# Side-chain replacements in a minibinder against a MATH domain

The target was the MATH domain of ubiquitin carboxyl-terminal hydrolase 7, a deubiquitinating enzyme, from Caenorhabditis elegans.

Target sequence: EGHLSLDIDCFSKFMSRSDNRIMSKPIIVRGIPWRILAICRNQQGSRHSMNSRVNRSNFNFGFFLQCNNDELLQKRGMWRCYGTAVLEVLNADGPSIQKKIHHSFHNTEVDWGFSNYDQYDTLCNPKDGYVVNDTIKLRCRF

Starting sequence of the 81-residue minibinder: MREVVRRLKERFPGVKLQRIVLPENDSIGALINLSGLPDVGERRRRARSVIELADELERRGYIVTYEIRRRQVFMEVDLTQ

Here is the predicted structure of the unmutated complex.
Amino acid sequence: EGHLSLDIDCFSKFMSRSDNRIMSKPIIVRGIPWRILAICRNQQGSRHSMNSRVNRSNFNFGFFLQCNNDELLQKRGMWRCYGTAVLEVLNADGPSIQKKIHHSFHNTEVDWGFSNYDQYDTLCNPKDGYVVNDTIKLRCRF
Amino acid sequence: MREVVRRLKERFPGVKLQRIVLPENDSIGALINLSGLPDVGERRRRARSVIELADELERRGYIVTYEIRRRQVFMEVDLTQ
């Protein structure tokens, strides 16, 4: 069992550019390093570039658990690790968002979670309490 | 299947249920409303009940996923075992 935390300050800046990413520090559970991975994803595509604009209101918040992907700490060789985990966004004013997953992590699938955990505009709505002082607080328990 | 449906309805009267049948997957989807509860503590307690039921079902061998959000919960119980 493990517990990961990642607080992202300046969340609006993090969500201002597609493919921005941040990882928590790793924790070691039964010899395996684990991290939170957060990514800003642009879900709005264009059929051709001349009509494209990056529309920040359509960005998705990506939120993943990463297993055994650390240059210095990772277990080497062929490996597989089954995990159940809850990916949580804390809320001061109501229930946290909590999404429970099951995944078999292995050499070619080291991350699992949601590239579209929530849309930026929905998540940052001040009435909802997930983003306070431009900070979002992520937790993962596994 | 009857056990899962019974437990969901007992724990969450008014839950909306949908069976999802695919060639390799058979599951029950459950939609549980949080937005009709007037206070934060009651919404948090219902969210905790979802987690508790998920744990109970997993102890009985079911695979359970869920998405708890501010206004609603979606829970999915895999019947393929």
């Amino acid at each position: 069992e493990g517990h990961l935390s990642l607080d992202i300050d300046c969340f609006s800046k993090f969500m201002s550019r597609s493919d921005n990413r941040i990882m928590s520090k790793p924790i070691i559970v039964r010899g395996i390093p684990w991290r939170i991975l957060a990514i800003c994803r642009n879900q709005q595509g264009s059929r051709h570039s001349m009509n494209s604009r990056v529309n920040r209101s359509n960005f998705n918040f990506g939120f993943f658990l990463q297993c055994n992907n650390d240059e210095l700490l990772q277990k080497r060789g062929m490996w597989r690790c089954y995990g159940t985990a809850v990916l949580e966004v804390l809320n001061a004013d109501g229930p946290s968002i909590q999404k429970k997953i099951h995944h078999s992590f292995h050499n070619t699938e080291v991350d699992w979670g949601f590239s579209n955990y929530d849309q930026y505009d929905t998540l940052c709505n001040p009435k909802d309490g997930y983003v306070v002082n431009d900070t979002i607080k992520l937790r993962c328990r596994f | 299947m009857r056990e899962v449906v019974r437990r969901l309805k007992e724990r969450f009267p008014g839950v909306k249920l949908q069976r999802i049948v695919l060639p390799e997957n058979d599951s029950i989807g459950a939609l549980i409303n949080l937005s009709g509860l007037p206070d934060v503590g009651e919404r948090r307690r219902r969210a905790r009940s979802v987690i508790e039921l998920a744990d109970e079902l997993e102890r009985r061998g079911y695979i359970v996923t869920y998405e708890i959000r501010r206004r609603q919960v979606f829970m999915e119980v895999d019947l393929t075992q």

The site centred on a target strand bearing Gln98, Lys99, Lys100 and His102, together with the preceding Asp93–Pro95 loop and a patch around Asp118, Asp128 and Tyr130. The binder's third strand paired with the target strand, the loop after it reached the aspartate patch, and its second helix lay against target Pro95.

All structures and outcomes described here were computed, and no affinity was measured. In each round, replacements were made in the template, meaning the best design so far, and judged against it. Replacements always refer to binder positions.

## The paired strand and its neighbours

Round 1 combined I68V and R70P. Binder Ile68, in the third strand, lay against target Gln98 and shared a backbone hydrogen bond with it, while Arg70, in the following loop, formed a salt bridge with target Asp128 and hydrogen bonds with Asp128 and Tyr130. The pair was predicted to impair binding. Valine preserved the Gln98 contacts, but proline only rested on Tyr130. Elsewhere, binder Val64 lost its hydrogen bond to target His102, although binder Asp55 and Tyr66 gained contacts. Losing the Asp128 salt bridge was a plausible cost, but it was not tested separately.

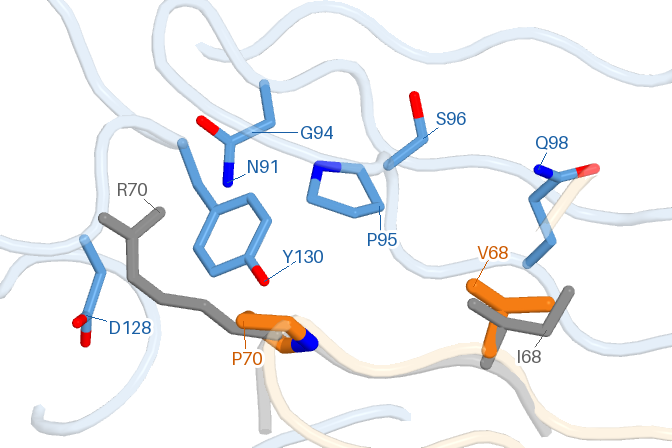
R70P and I68V near target Gln98, Asp128 and Tyr130, with old side chains in gray, new ones in orange and target residues in blue. Dashes in these pictures mark polar contacts in a single prediction; the text goes by what most predictions agree on, which may be fewer bonds.

In round 2, I63L and I68Q altered the strand isoleucines that touched target His102 and Gln98, respectively. Together they were predicted to be strongly deleterious, and the binder could no longer be placed reliably. Glutamine was the greater chemical departure, so the loss of a nonpolar side chain at 68 may have mattered.

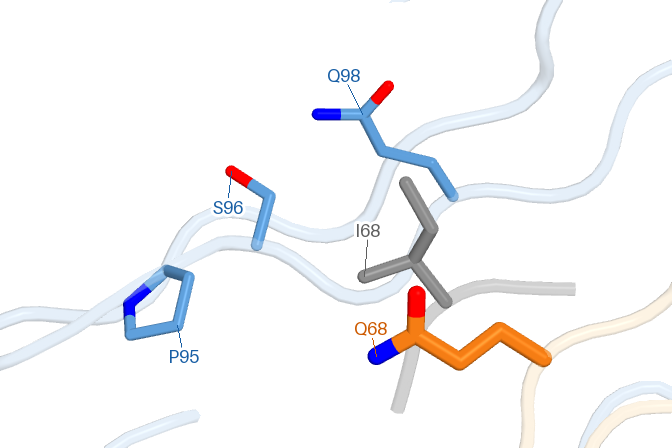
I68Q beside target Pro95, Ser96 and Gln98.

Round 3 paired R44S with I68H. Binder Arg44, in the second helix, covered target Gly94 and Pro95 and hydrogen-bonded to the Gly94 backbone, while Ile68 met target Gln98. This combination was predicted to impair binding severely. With no dependable bound arrangement, the contacts offered no explanation, although both replacements plausibly reduced nonpolar packing.

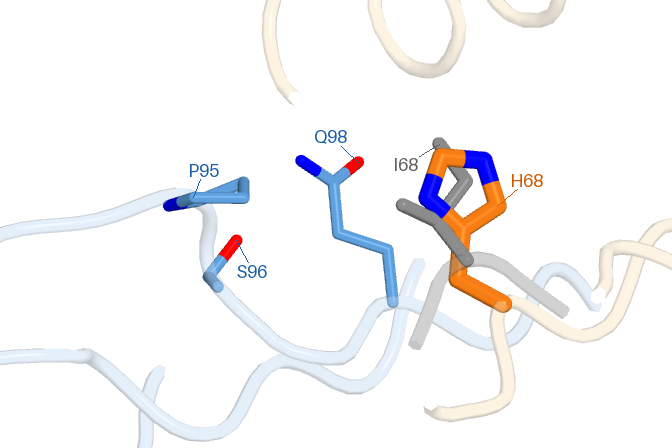
I68H with target Pro95, Ser96 and Gln98.

Round 4 introduced A47V, at a helix position that just grazed target Pro95, and I63R, at the strand position against target His102. The pair was predicted to improve binding and became the template. Val47 now packed against Pro95 and Arg63 retained the His102 contact, although binder Arg44 lost its hydrogen bond to target Gly94. Valine's extra methyl groups would suit the nonpolar proline ring, but neither replacement was tested alone.

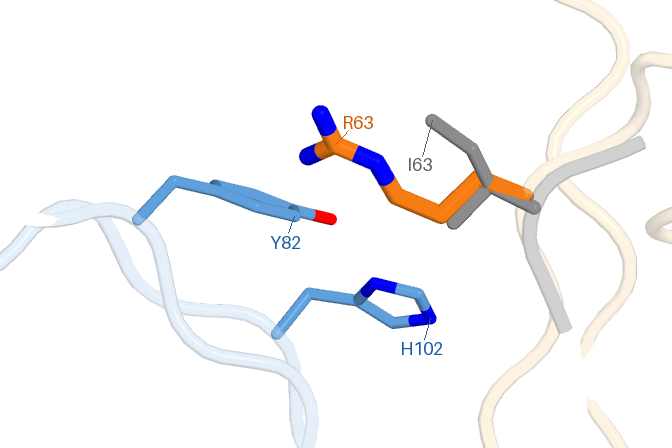
I63R next to target Tyr82 and His102.

## The helix face and the loop beyond the strand

Round 5 tested R44L, over target Gly94 and Pro95, with E67N, where the binder's strand glutamate had a salt bridge to target Lys99. The change was predicted to be neutral and was not kept. Leucine covered the same loop residues, and asparagine still touched Lys99 without the charge pairing. Either that salt bridge contributed little, or leucine offset its loss.

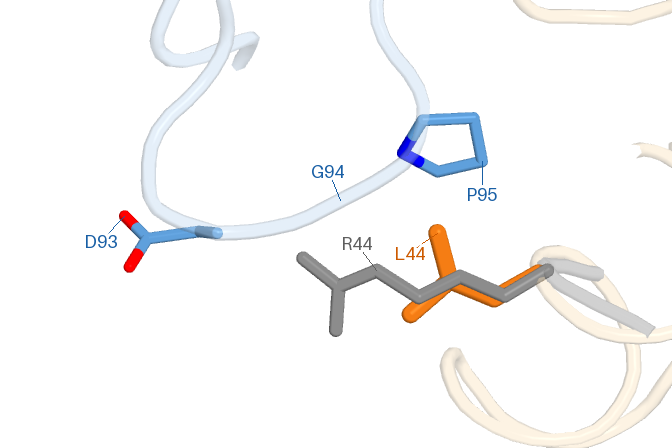
R44L at target Asp93, Gly94 and Pro95.

In round 6, R69Y replaced a binder loop arginine that sat near the like charge of target Lys99. It was predicted to be deleterious. Yet tyrosine packed against and hydrogen-bonded to Lys99, and binder Arg44 regained its bond to target Gly94, so the contacts did not explain the result. A positive charge may have been useful near target Asp118, with which Arg69 had paired in the starting design.

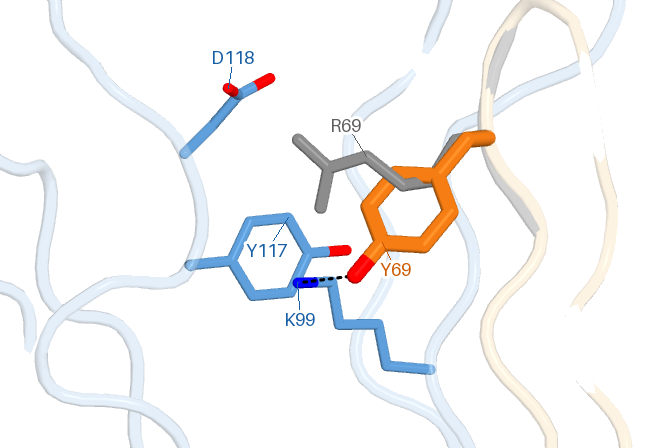
R69Y among target Lys99, Tyr117 and Asp118.

Round 7 joined I51L to R70H. Binder Ile51, in the second helix, only brushed target Gln98 and Arg141, whereas Arg70 lay against target Asp128 in a salt bridge. These replacements were predicted to impair binding. Leucine remained peripheral, and histidine scarcely reached target Asp128 and Tyr130, though binder Tyr66 gained contact with Gln98. Being shorter and mostly uncharged, histidine was probably a poor partner for the aspartate.

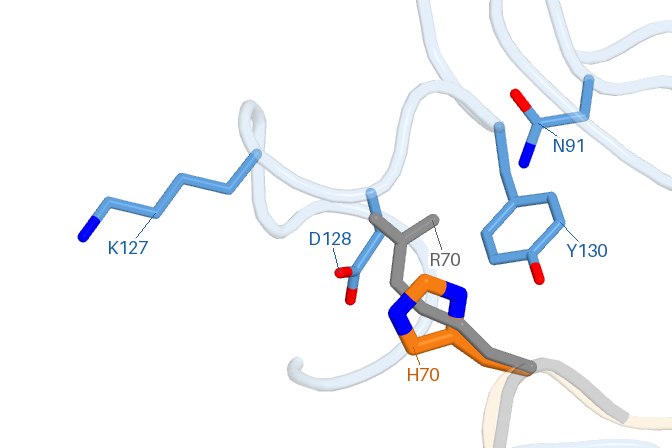
R70H near target Lys127, Asp128 and Tyr130.

Round 8 made I51T, at the same marginal helix position, and R63I, restoring the original residue against target His102. The pair was predicted to leave binding essentially unchanged, and the template was retained. Threonine lightly touched target Gln98, isoleucine packed against His102, and binder Arg70 lost its packing against target Asp128. This hinted that the gain in round 4 owed more to Val47 than to Arg63, although I51T clouded the comparison.

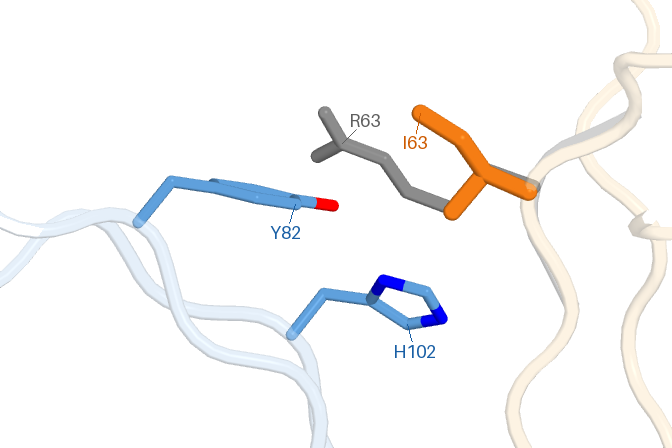
R63I beside target Tyr82 and His102.

In round 9, I51E changed the helix residue bordering target Gln98 and Arg141, and R69T changed the loop residue near target Lys99. The combination was predicted to be deleterious. Glutamate gained a hydrogen bond to Gln98 and a salt bridge with Arg141, while threonine made no persistent contact. The new polar pairs may not have repaid the cost of shedding water, or removing the charge at 69 may have outweighed them.

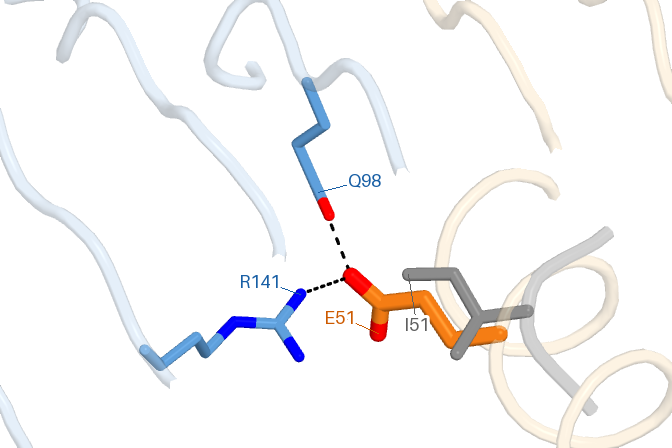
I51E with target Gln98 and Arg141.

## The two ends of the paired strand

Round 10 made the single replacement R63S, where arginine had rested on target His102. Serine was predicted to be neutral and was not adopted. It hardly reached His102, while binder Thr65 gained packing against target Lys100. Neither length nor positive charge therefore seemed necessary at 63.

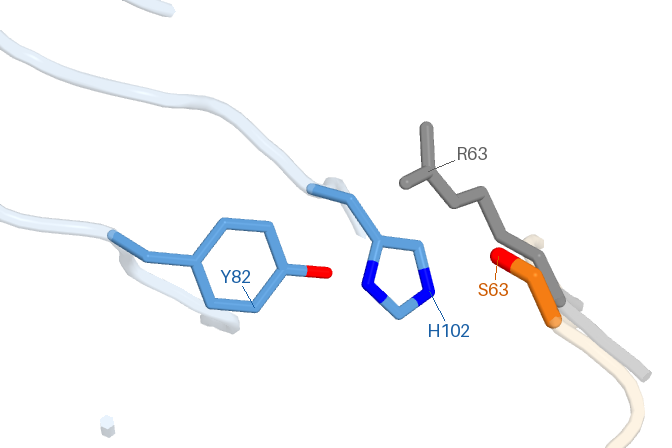
R63S near target Tyr82 and His102.

Round 11 applied R63A and R70P to the arginines contacting target His102 and Asp128, respectively. They were predicted to impair binding. Alanine had no lasting contact, and proline again lay on target Tyr130 with no salt bridge to Asp128. Since a small residue had been tolerated at 63, position 70 was the likelier cause, through lost charge or proline's restriction of the loop backbone.

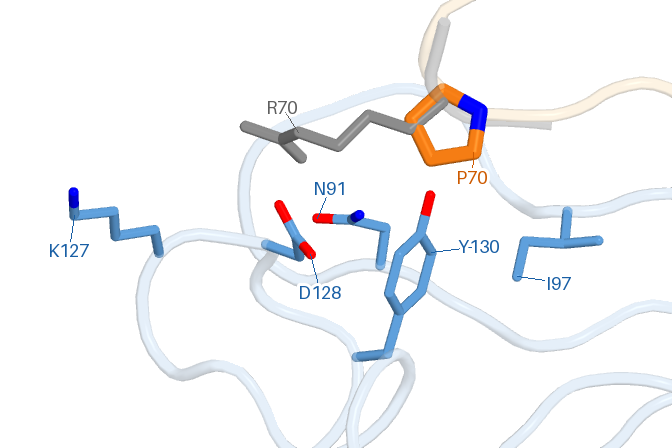
R70P among target Ile97, Asp128 and Tyr130.

In round 12, R69K exchanged one basic residue for another near target Lys99. Lysine was predicted to be slightly beneficial and entered the template. It remained close to the like charge of Lys99, so the contacts gave no clear reason for the gain. Taken with the tyrosine and threonine variants, the result suggested a preference for positive charge here.

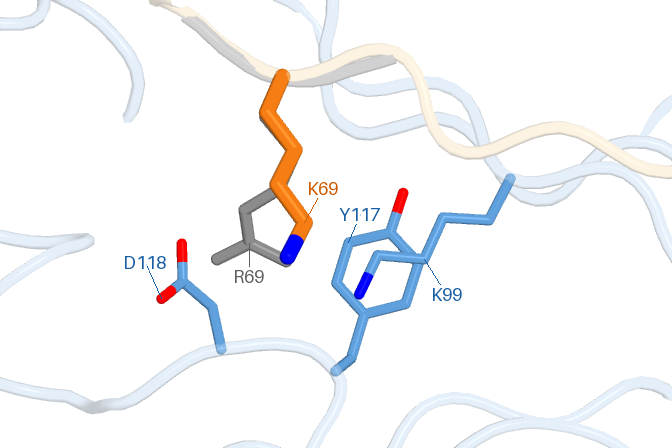
R69K beside target Lys99, Tyr117 and Asp118.

Round 13 combined I51E, on the fringe of target Gln98 and Arg141, with I68E, at the strand residue paired with Gln98. The effect on binding was predicted to be severely deleterious, and no trustworthy placement of the binder emerged. Glutamine, histidine and glutamate at 68 had now all accompanied this result, whereas valine had preserved the strand contact. A need for nonpolar packing there was the simplest inference, although each variant carried a second replacement.

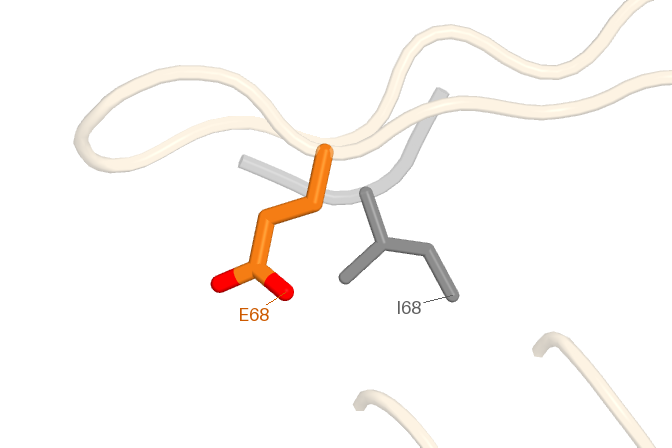
I68E, with the old binder laid onto the new pose and no target residue close enough to be drawn.

Round 14 tested I28V, in the binder's second strand and without regular target contact, alongside R63V, against target His102. The pair was predicted to be neutral, so the template stood. Val28 likewise made no regular contact, and Val63 packed against His102. Binder Glu58 and Val64 lost their hydrogen bonds to His102, and binder Arg44 its packing on target Gly94, which suggested some latitude at these edges.

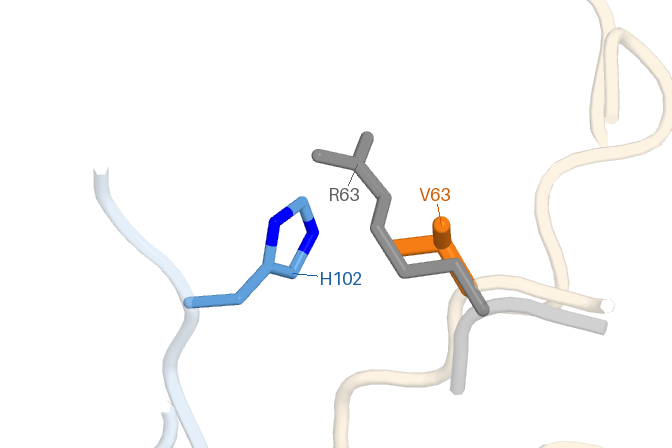
R63V next to target His102.

Round 15 made R63Y alone, again where arginine met target His102. This replacement was predicted to impair binding. Tyrosine gave up His102 and only skimmed target Tyr82, although binder Arg70 recovered a hydrogen bond to the backbone of target Asp128. Because serine had also largely lost His102 without penalty, a poor fit of the bulky, rigid ring seemed the better explanation.

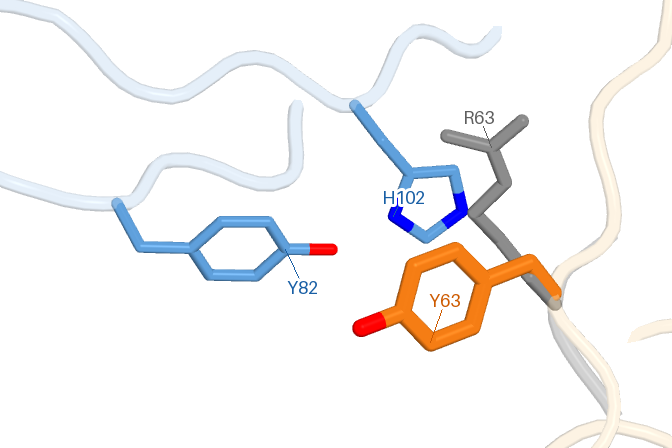
R63Y with target Tyr82 and His102.

## Around target Lys100 and Pro95

In round 16, Y66D replaced the tyrosine in the middle of the binder's third strand, which lay along target Lys100 and shared a backbone hydrogen bond with it. Aspartate was predicted to impair binding greatly, leaving no well-defined complex. Although an acid might seem a natural partner for lysine, it probably could not replace the ring's packing against the lysine's hydrocarbon stem. Aspartate also tends to disfavour strand structure.

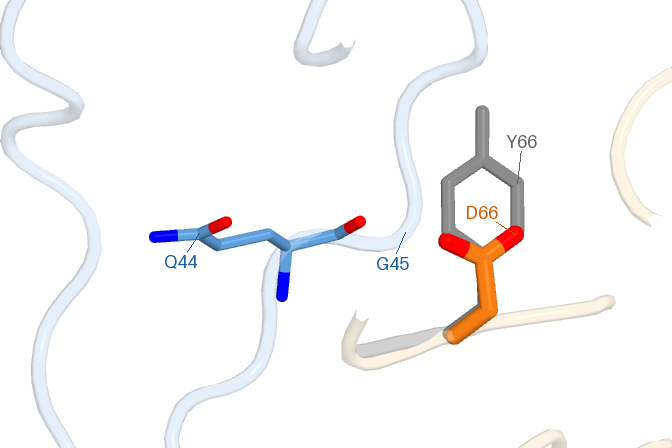
Y66D, with the old binder laid onto the new pose and target Gln44 and Gly45 drawn.

Round 17 made two helix replacements, R44F and A54S. Binder Arg44 had covered target Gly94 and Pro95, while Ala54 had no consistent partner. The pair was predicted to be beneficial and was carried forward. Phenylalanine kept both loop contacts, serine hydrogen-bonded to target Lys100, and binder Arg43 regained packing against Pro95. An aromatic face may suit the exposed glycine and proline, and a hydroxyl can accept a hydrogen bond from lysine, but their contributions could not be separated.

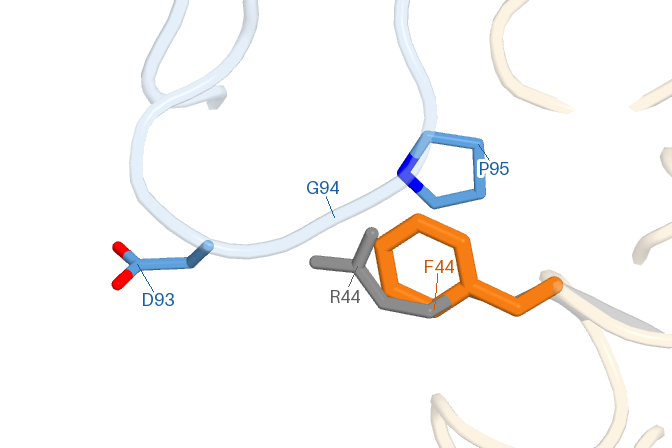
R44F beside target Asp93, Gly94 and Pro95.

## The interface as a whole

The best design was that of round 17, which carried R44F, A47V, A54S, I63R and R69K. Together these were predicted to improve binding greatly over the starting design, and the interface was modelled with confidence.

Final sequence: MREVVRRLKERFPGVKLQRIVLPENDSIGALINLSGLPDVGERFRRVRSVIELSDELERRGYRVTYEIKRRQVFMEVDLTQ

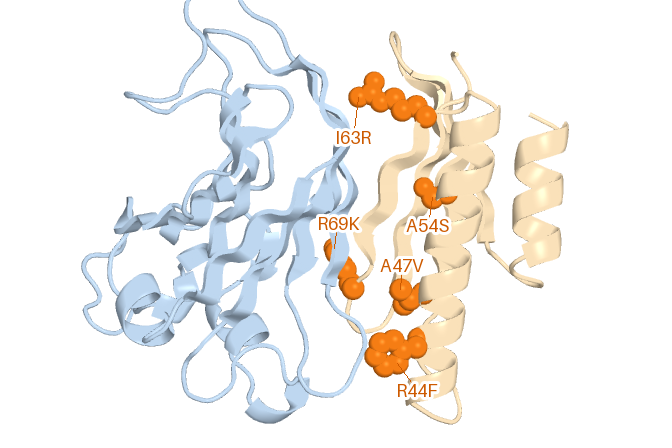
The whole final complex, with the target in pale blue, the binder in pale orange and side chains that differ from the start as orange spheres.

The predictions favoured a binder strand paired with the target backbone at Gln98 and Lys100, with tyrosine at binder position 66 and a branched nonpolar residue, best represented by isoleucine, at 68. In the following loop they favoured positive charge: lysine at 69, by a small margin over arginine, and arginine at 70, which in the final model formed salt bridges with target Asp118 and Asp128. On the helix, the preferred combination placed nonpolar Phe44 and Val47 against target Pro95, with binder Ser54 and Glu58 as polar partners for target Lys100.

Binder position 63 accepted arginine, isoleucine, valine or serine, but tyrosine was disfavoured there, as it was at 69. The predictions weighed most heavily against aspartate at 66 and designs with a polar residue at 68, and less heavily against those lacking the charge at 69 or 70. No variant at 51 offered a predicted gain, even when it added a salt bridge.